Scientist: The target is a helix-turn-helix domain-containing protein from Francisella: MKSKTQMILEHLQRGDTLSTWEAIQLYKSTRLPAVVKVLSNRGYQIENISPSKNRFGVYRLIKSKNNQTQH

The starting nanobody, numbered sequentially, is: EVQLVESGGGTVQPGGSLRLSCEVSGTDIRINSMGWDRQAPGKQRELVATISRRGRTAYADSVKGRFAISRDKDKNTVYLEMNNLKPEDTAVYYCDVLIRDLPSGRYTFSWGQGTQVTVSS

A model of the two together, with the target as the first chain:
């Protein structure tokens, strides 16, 4: 059985964004920012792309600094 | 400029069904995810369903099994099928999209004017 952290990583690796709301509904993970912190400490580059501080966070995985894609 | 046109609201009896639609148009944009919020009188606005660019759906617990979100892959249109409607579903429903402006790479949330759904006995 995969951990919530692993399921969230695989979600992001497929190229989808993930909001804090979606993480709760899909993965029962109420602490997406903490999961993002764990993944960042493991070397994954994850950014919060939410355009509004008044709404939930929305996260995506970005390419490493040595391999950037514009598409 | 992004335009969102919502439709499909109305008044129904408990147990009834409605289908909401939202057509999104604009130039040089990519629609990253689409969804539906709702706001009942005196309540905070809440998400009820989202669909990702790749088709992954998510639902609030209060609507799971009764509501279905879908999108037309050939159009920038999102739908919400609402079945077995209950009085607590009464709200203004808003189409909600996360859009990437392709020239700048910046993201914005955009939403429509809302469509009223009323479920009354």
């Amino acid at each position: 059985m995969k951990s919530k952290t692993q399921m969230i990583l695989e979600h992001l690796q497929r190229g989808d964004t993930l909001s804090t709301w979606e993480a709760i509904q899909l993965y029962k993970s109420t602490r997406l920012p903490a999961v993002v912190k764990v993944l960042s400490n493991r070397g994954y580059q994850i950014e919060n792309i939410s355009p509004s501080k008044n709404r939930f966070g929305v996260y995506r995985l970005i390419k490493s600094k040595n391999n950037q894609t514009q598409h | 400029e992004v335009q969102l046109v919502e439709s499909g609201g109305g008044t129904v009896q408990p147990g009834g069904s409605l289908r909401l639609s939202c057509e999104v148009s604009g130039t040089d944009i990519r629609i990253n995810s689409m969804g539906w919020d709702r706001q009942a009188p005196g309540k905070q606005r809440e998400l009820v369903a989202t669909i990702s660019r790749r088709g992954r759906t998510a639902y609030a617990d209060s609507v799971k099994g009764r509501f279905a979100i879908s999108r037309d892959k050939d159009k920038n249109t999102v739908y919400l099928e609402m079945n077995n409607l209950k009085p607590e579903d009464t709200a203004v429903y808003y189409c909600d999209v996360l859009i990437r402006d392709l020239p700048s790479g910046r993201y914005t949330f955009s939403w429509g004017q809302g469509t009223q759904v009323t479920v009354s006995s």

Colleague: All structures and binding outcomes here are computed, not measured.

Scientist: What does A58V do to the binder?

Colleague: It comes out behind in the prediction. A58, in CDR2, rests against the target's W21 and L26, and the valine variant has no reliable pose. A branched side chain may be too bulky there.

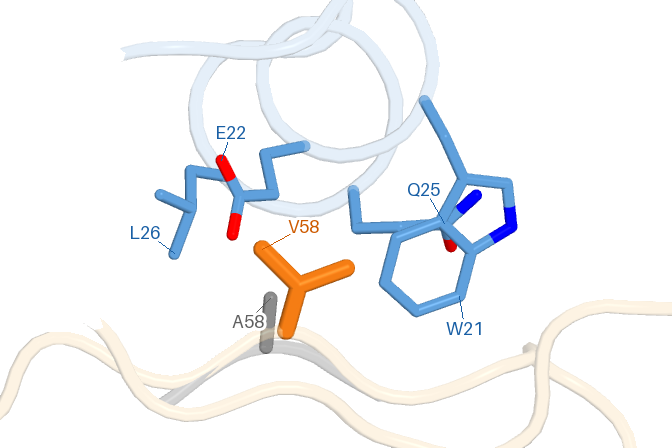
A58V overlaid on the earlier pose near target W21 and L26, with the old side chain gray, the new orange and target residues blue. Each close-up shows one of several predicted models, with close polar atoms joined by dashes; some don't hold up in repeat predictions, and the text doesn't count them.

Scientist: And T50S, also in CDR2?

Colleague: That variant is expected to be a weaker binder. T50 lies against target W21 and hydrogen-bonds to E22. Serine keeps the hydroxyl, yet the binder's placement becomes uncertain, suggesting that threonine's methyl group matters.

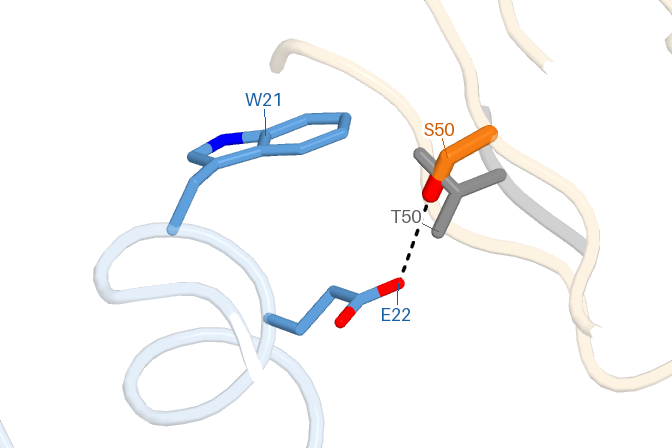
T50S beside target W21 and E22.

Scientist: How about Y59R/D96P/Y107R?

Colleague: The predicted effect is strongly negative, with no dependable pose. Y59 in CDR2 only grazes target W21 and Q25, while in CDR3, D96 forms a salt bridge with target R55 and Y107 covers target I49. Proline removes that charge and constrains the backbone, but any of the substitutions could contribute.

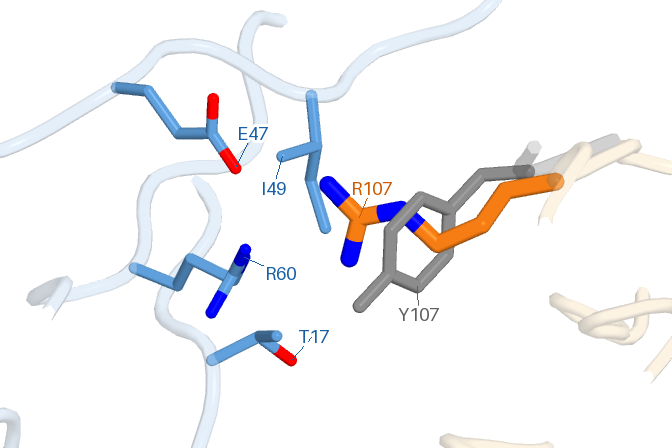
Y107R overlaid on the earlier pose near target I49 and R60.

Scientist: What happens with Y107W?

Colleague: It comes out ahead in the prediction and becomes the best design so far. Both rings sit against target I49, so the partner is unchanged. Tryptophan's broader face may bury that hydrophobic side chain more fully.

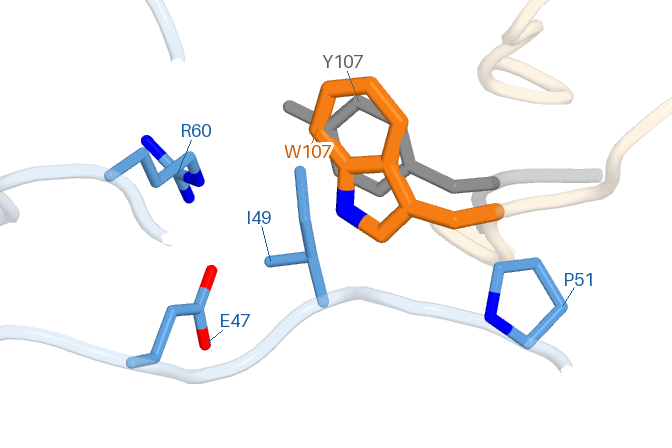
Y107W with target E47, I49, P51 and R60.

Scientist: Building on that, what about L98V/T108V/F109V in CDR3?

Colleague: By the model, it is much less likely to bind. L98 and F109 both meet target P51, which T108 just brushes, and F109 also reaches target R55 and V58. The variant has no trustworthy pose. Shorter side chains at 98 and 109 might leave this patch underfilled.

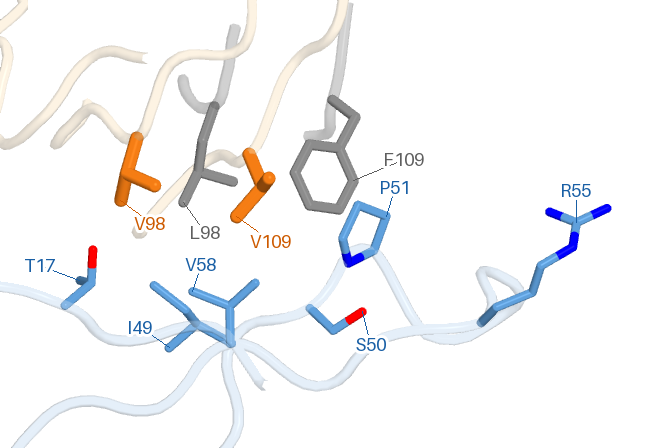
F109V and L98V around target P51, R55 and V58.

Scientist: What does S52E do in CDR2?

Colleague: Its predicted effect is negative. The binder's S52 nestles against target D16 and hydrogen-bonds to it. Glutamate's placement is unresolved, but a longer, negative side chain would probably be repelled by that aspartate.

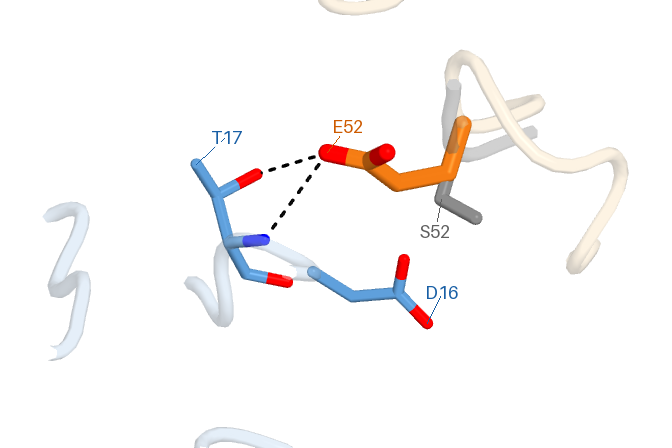
S52E beside target D16 and T17.

Scientist: And N32L/S52D/R54W?

Colleague: It falls far behind in the prediction. All three original residues make hydrogen bonds: N32, in CDR1, to target T17, S52 to target D16, and R54, in CDR2, to the backbone of target R14. No clear pose emerges. Two hydrophobic residues and an acid plausibly disrupt this polar network, though their effects can't be separated.

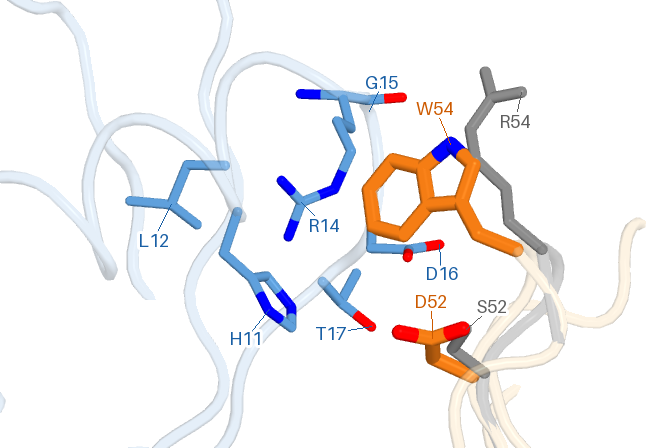
R54W and S52D overlaid on the earlier pose near target R14, D16 and T17.

Scientist: How does S52A/L98V fare?

Colleague: A much weaker binder is expected, and its pose is uncertain. Alanine lacks the hydroxyl that bonds to target D16, and valine has less reach than leucine toward target P51. Either loss, or both, could be responsible.

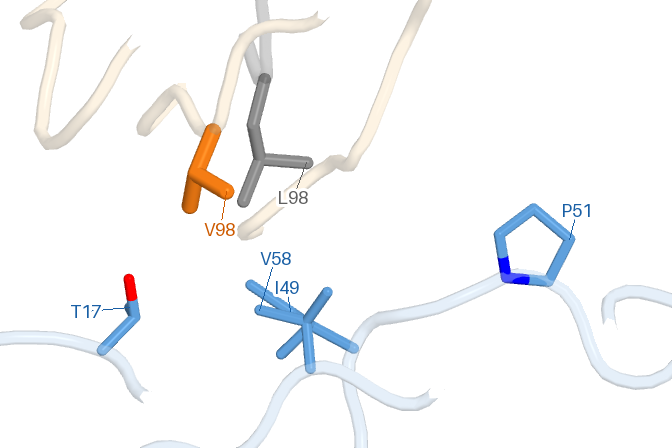
L98V with target T17, I49, P51 and V58.

Scientist: What about R53Y/W107V?

Colleague: The model makes it less likely to bind and settles on no pose. R53 in CDR2 only skims target D16, whereas W107 leans on target I49. Losing the large ring is a plausible cause, but the pair doesn't isolate it.

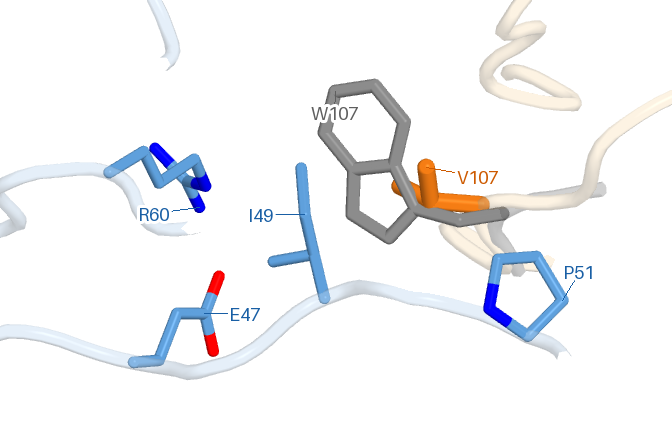
W107V overlaid on the earlier pose near target I49 and R60.

Scientist: And D96E/F109Y?

Colleague: The predicted effect is positive, and both substitutions are carried forward. E96 keeps the salt bridge to target R55. Y109 stays against target P51 and R55 but no longer meets V58, and the binder's A58 loses its contact with target W21. These contacts don't explain the gain, though the longer acid might reach the arginine more comfortably.

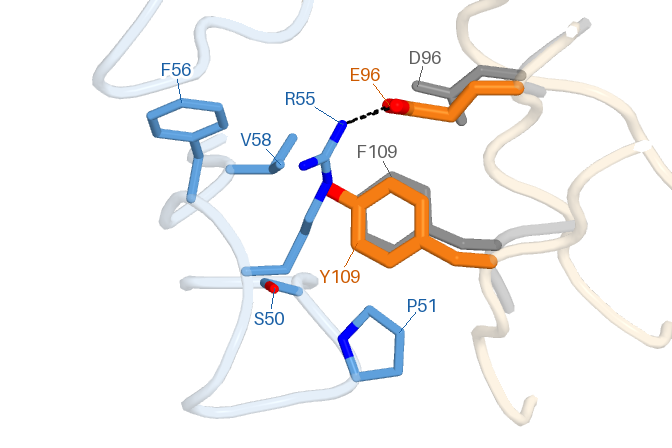
F109Y and D96E near target P51, R55 and V58.

Scientist: What does A58M do?

Colleague: It comes out far behind in the prediction. Alanine now rests on target L26, and with methionine the binder can't be placed reliably. Together with the valine result, this suggests room for only a small side chain.

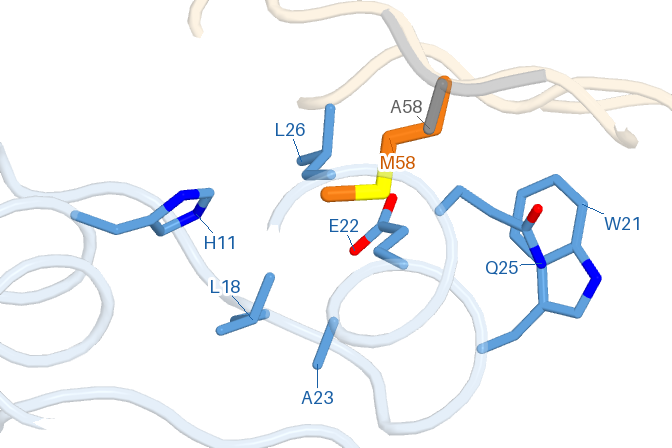
A58M overlaid on the earlier pose near target W21, Q25 and L26.

Scientist: How about S33T/R53K/R56T?

Colleague: This is expected to be a stronger binder, and it becomes the best design so far. In CDR1, S33 has no consistent partner, while T33 hydrogen-bonds to target T17. In CDR2, T56 keeps the contact with target L26 and removes a positive charge near target R14. K53, like the arginine, hardly reaches target D16. The new bond and reduced repulsion may both help.

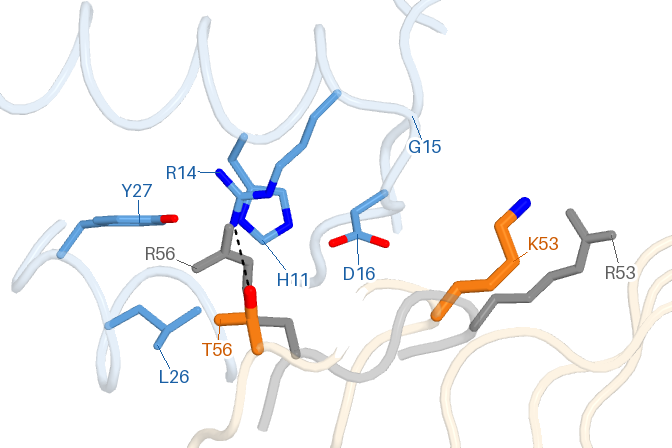
R56T and R53K near target R14, D16 and L26.

Scientist: From there, what about T56K/Y59K/L98V?

Colleague: It is less likely to bind, by the model. K56 still meets target L26 but puts a positive charge near R14 again. K59 only grazes target W21 and Q25, as tyrosine does. V98 nearly loses leucine's contact with target P51, although Y109 gains one with the target's S52. Repulsion or looser packing could be the cause.

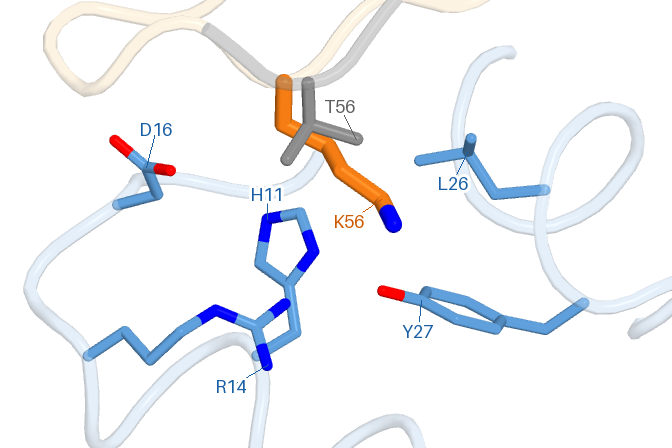
T56K with target R14, D16 and L26.

Scientist: And L98W?

Colleague: The predicted effect is large and negative. Where leucine touches target P51, tryptophan spreads across I49, S50, P51 and V58. The binder's Y109 gains a hydrogen bond to target R55 but loses its hold on P51. The bulky ring may crowd its neighbour aside, so more contacts need not mean a better fit.

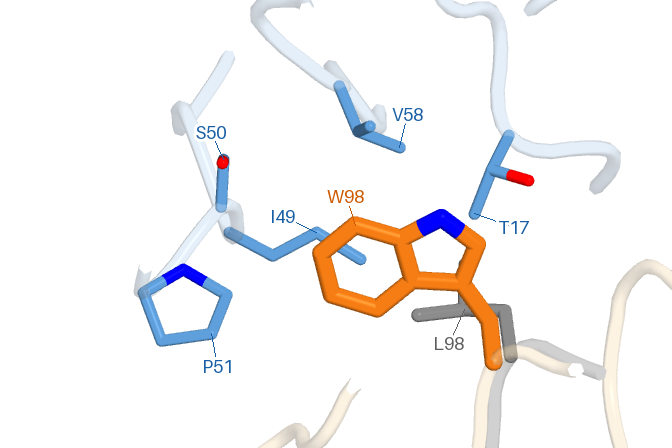
L98W among target I49, S50, P51 and V58.

Scientist: What happens with W107Y?

Colleague: The reversion comes out behind in the prediction. Either ring lies against target I49 and R60, so the partners don't explain the difference. It does agree with the earlier Y107W result, pointing to a preference for the larger aromatic surface.

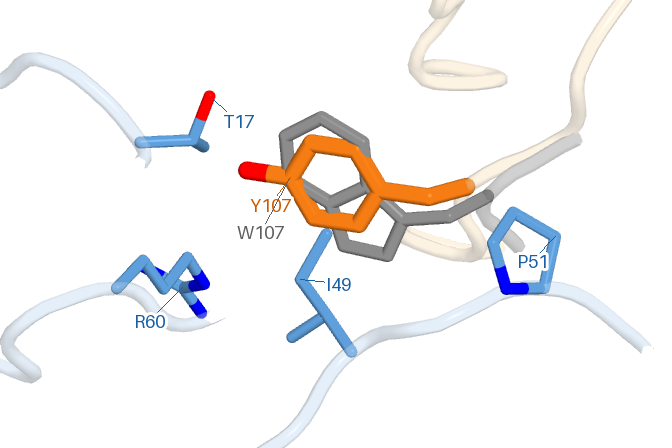
W107Y beside target I49 and R60.

Scientist: How does Y59I/Y109D fare?

Colleague: It is expected to be a far weaker binder. I59 loses tyrosine's light touch on target W21 and Q25, and D109 gives up the packing against target P51 and R55. The binder shifts, breaking the salt bridge from its framework D37 to target R55 and parting L98 from target P51. Losing the ring at 109 seems the likelier cause, though it isn't isolated.

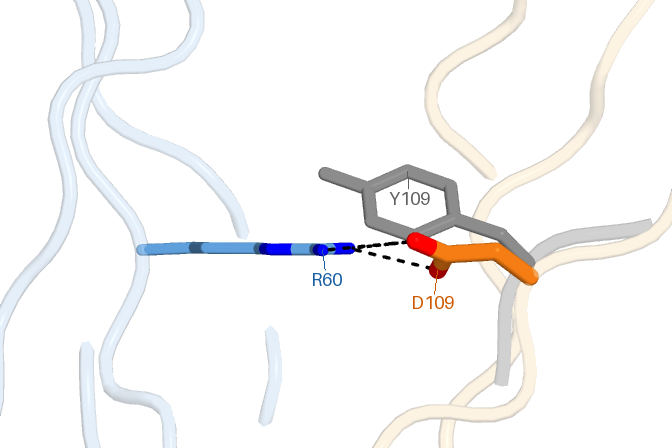
Y109D near target R60, with the old binder overlaid on the new pose.

Scientist: And T56K alone?

Colleague: The prediction is essentially unchanged, so T56 stays. Lysine keeps the contact with target L26, this time without a close approach to R14, and the binder's W107 picks up target T17. The setback with T56K/Y59K/L98V therefore probably involves the other substitutions, or the combination.

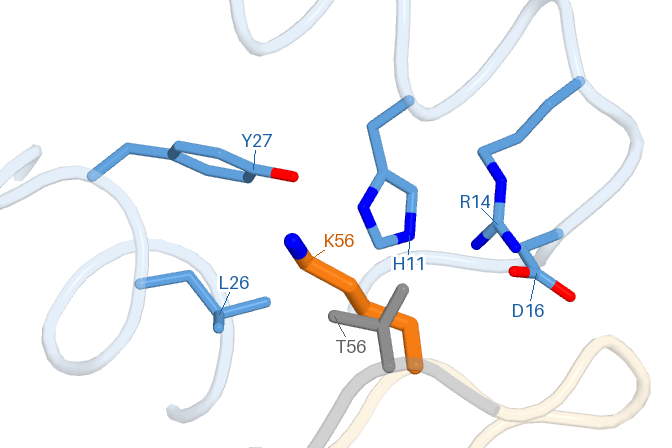
T56K near target R14, L26 and Y27.

Scientist: Which design is best overall?

Colleague: The one carrying S33T/R53K/R56T/D96E/Y107W/F109Y. It comes out far ahead of the start in the prediction, with a confidently modelled interface: EVQLVESGGGTVQPGGSLRLSCEVSGTDIRINTMGWDRQAPGKQRELVATISKRGTTAYADSVKGRFAISRDKDKNTVYLEMNNLKPEDTAVYYCEVLIRDLPSGRWTYSWGQGTQVTVSS

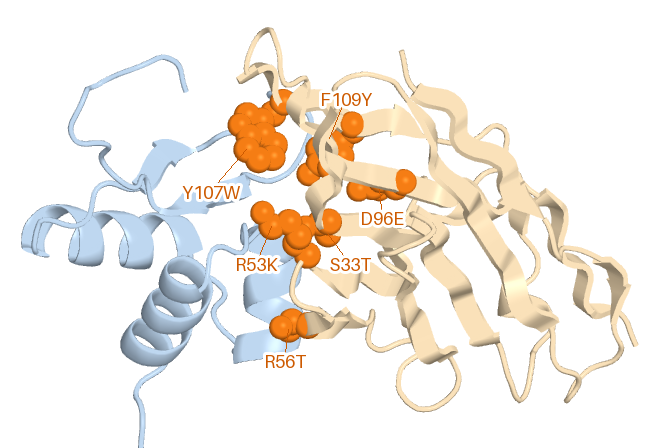
The final complex, with the target pale blue, the binder pale orange and side chains that differ from the start as orange spheres.

Scientist: So what does this target want from a binder?

Colleague: The predictions favor acids and aromatic rings around target R55: the binder's D37 and E96 form salt bridges to it, while Y109 and framework W111 lie against it. Nearby, they favor tryptophan at binder position 107, over target I49 and R60, and a medium-sized leucine at 98, which shares target P51 with Y109.

Target D16 and T17 appear to suit small, neutral hydrogen-bonding partners, supplied by the binder's N32, T33 and S52, with R54 alongside. Around target W21 and L26, the favored design has framework L47, a threonine at 50 that also bonds to target E22, and a small alanine at 58. Position 56 accepts threonine or lysine.

The predictions argue against enlarging the binder's A58, trimming T50 to serine, putting an acid at 52, placing tryptophan at 98 or shrinking W107. Valine at 98 and loss of the ring at 109 also look unfavorable, though that evidence comes only from combined substitutions.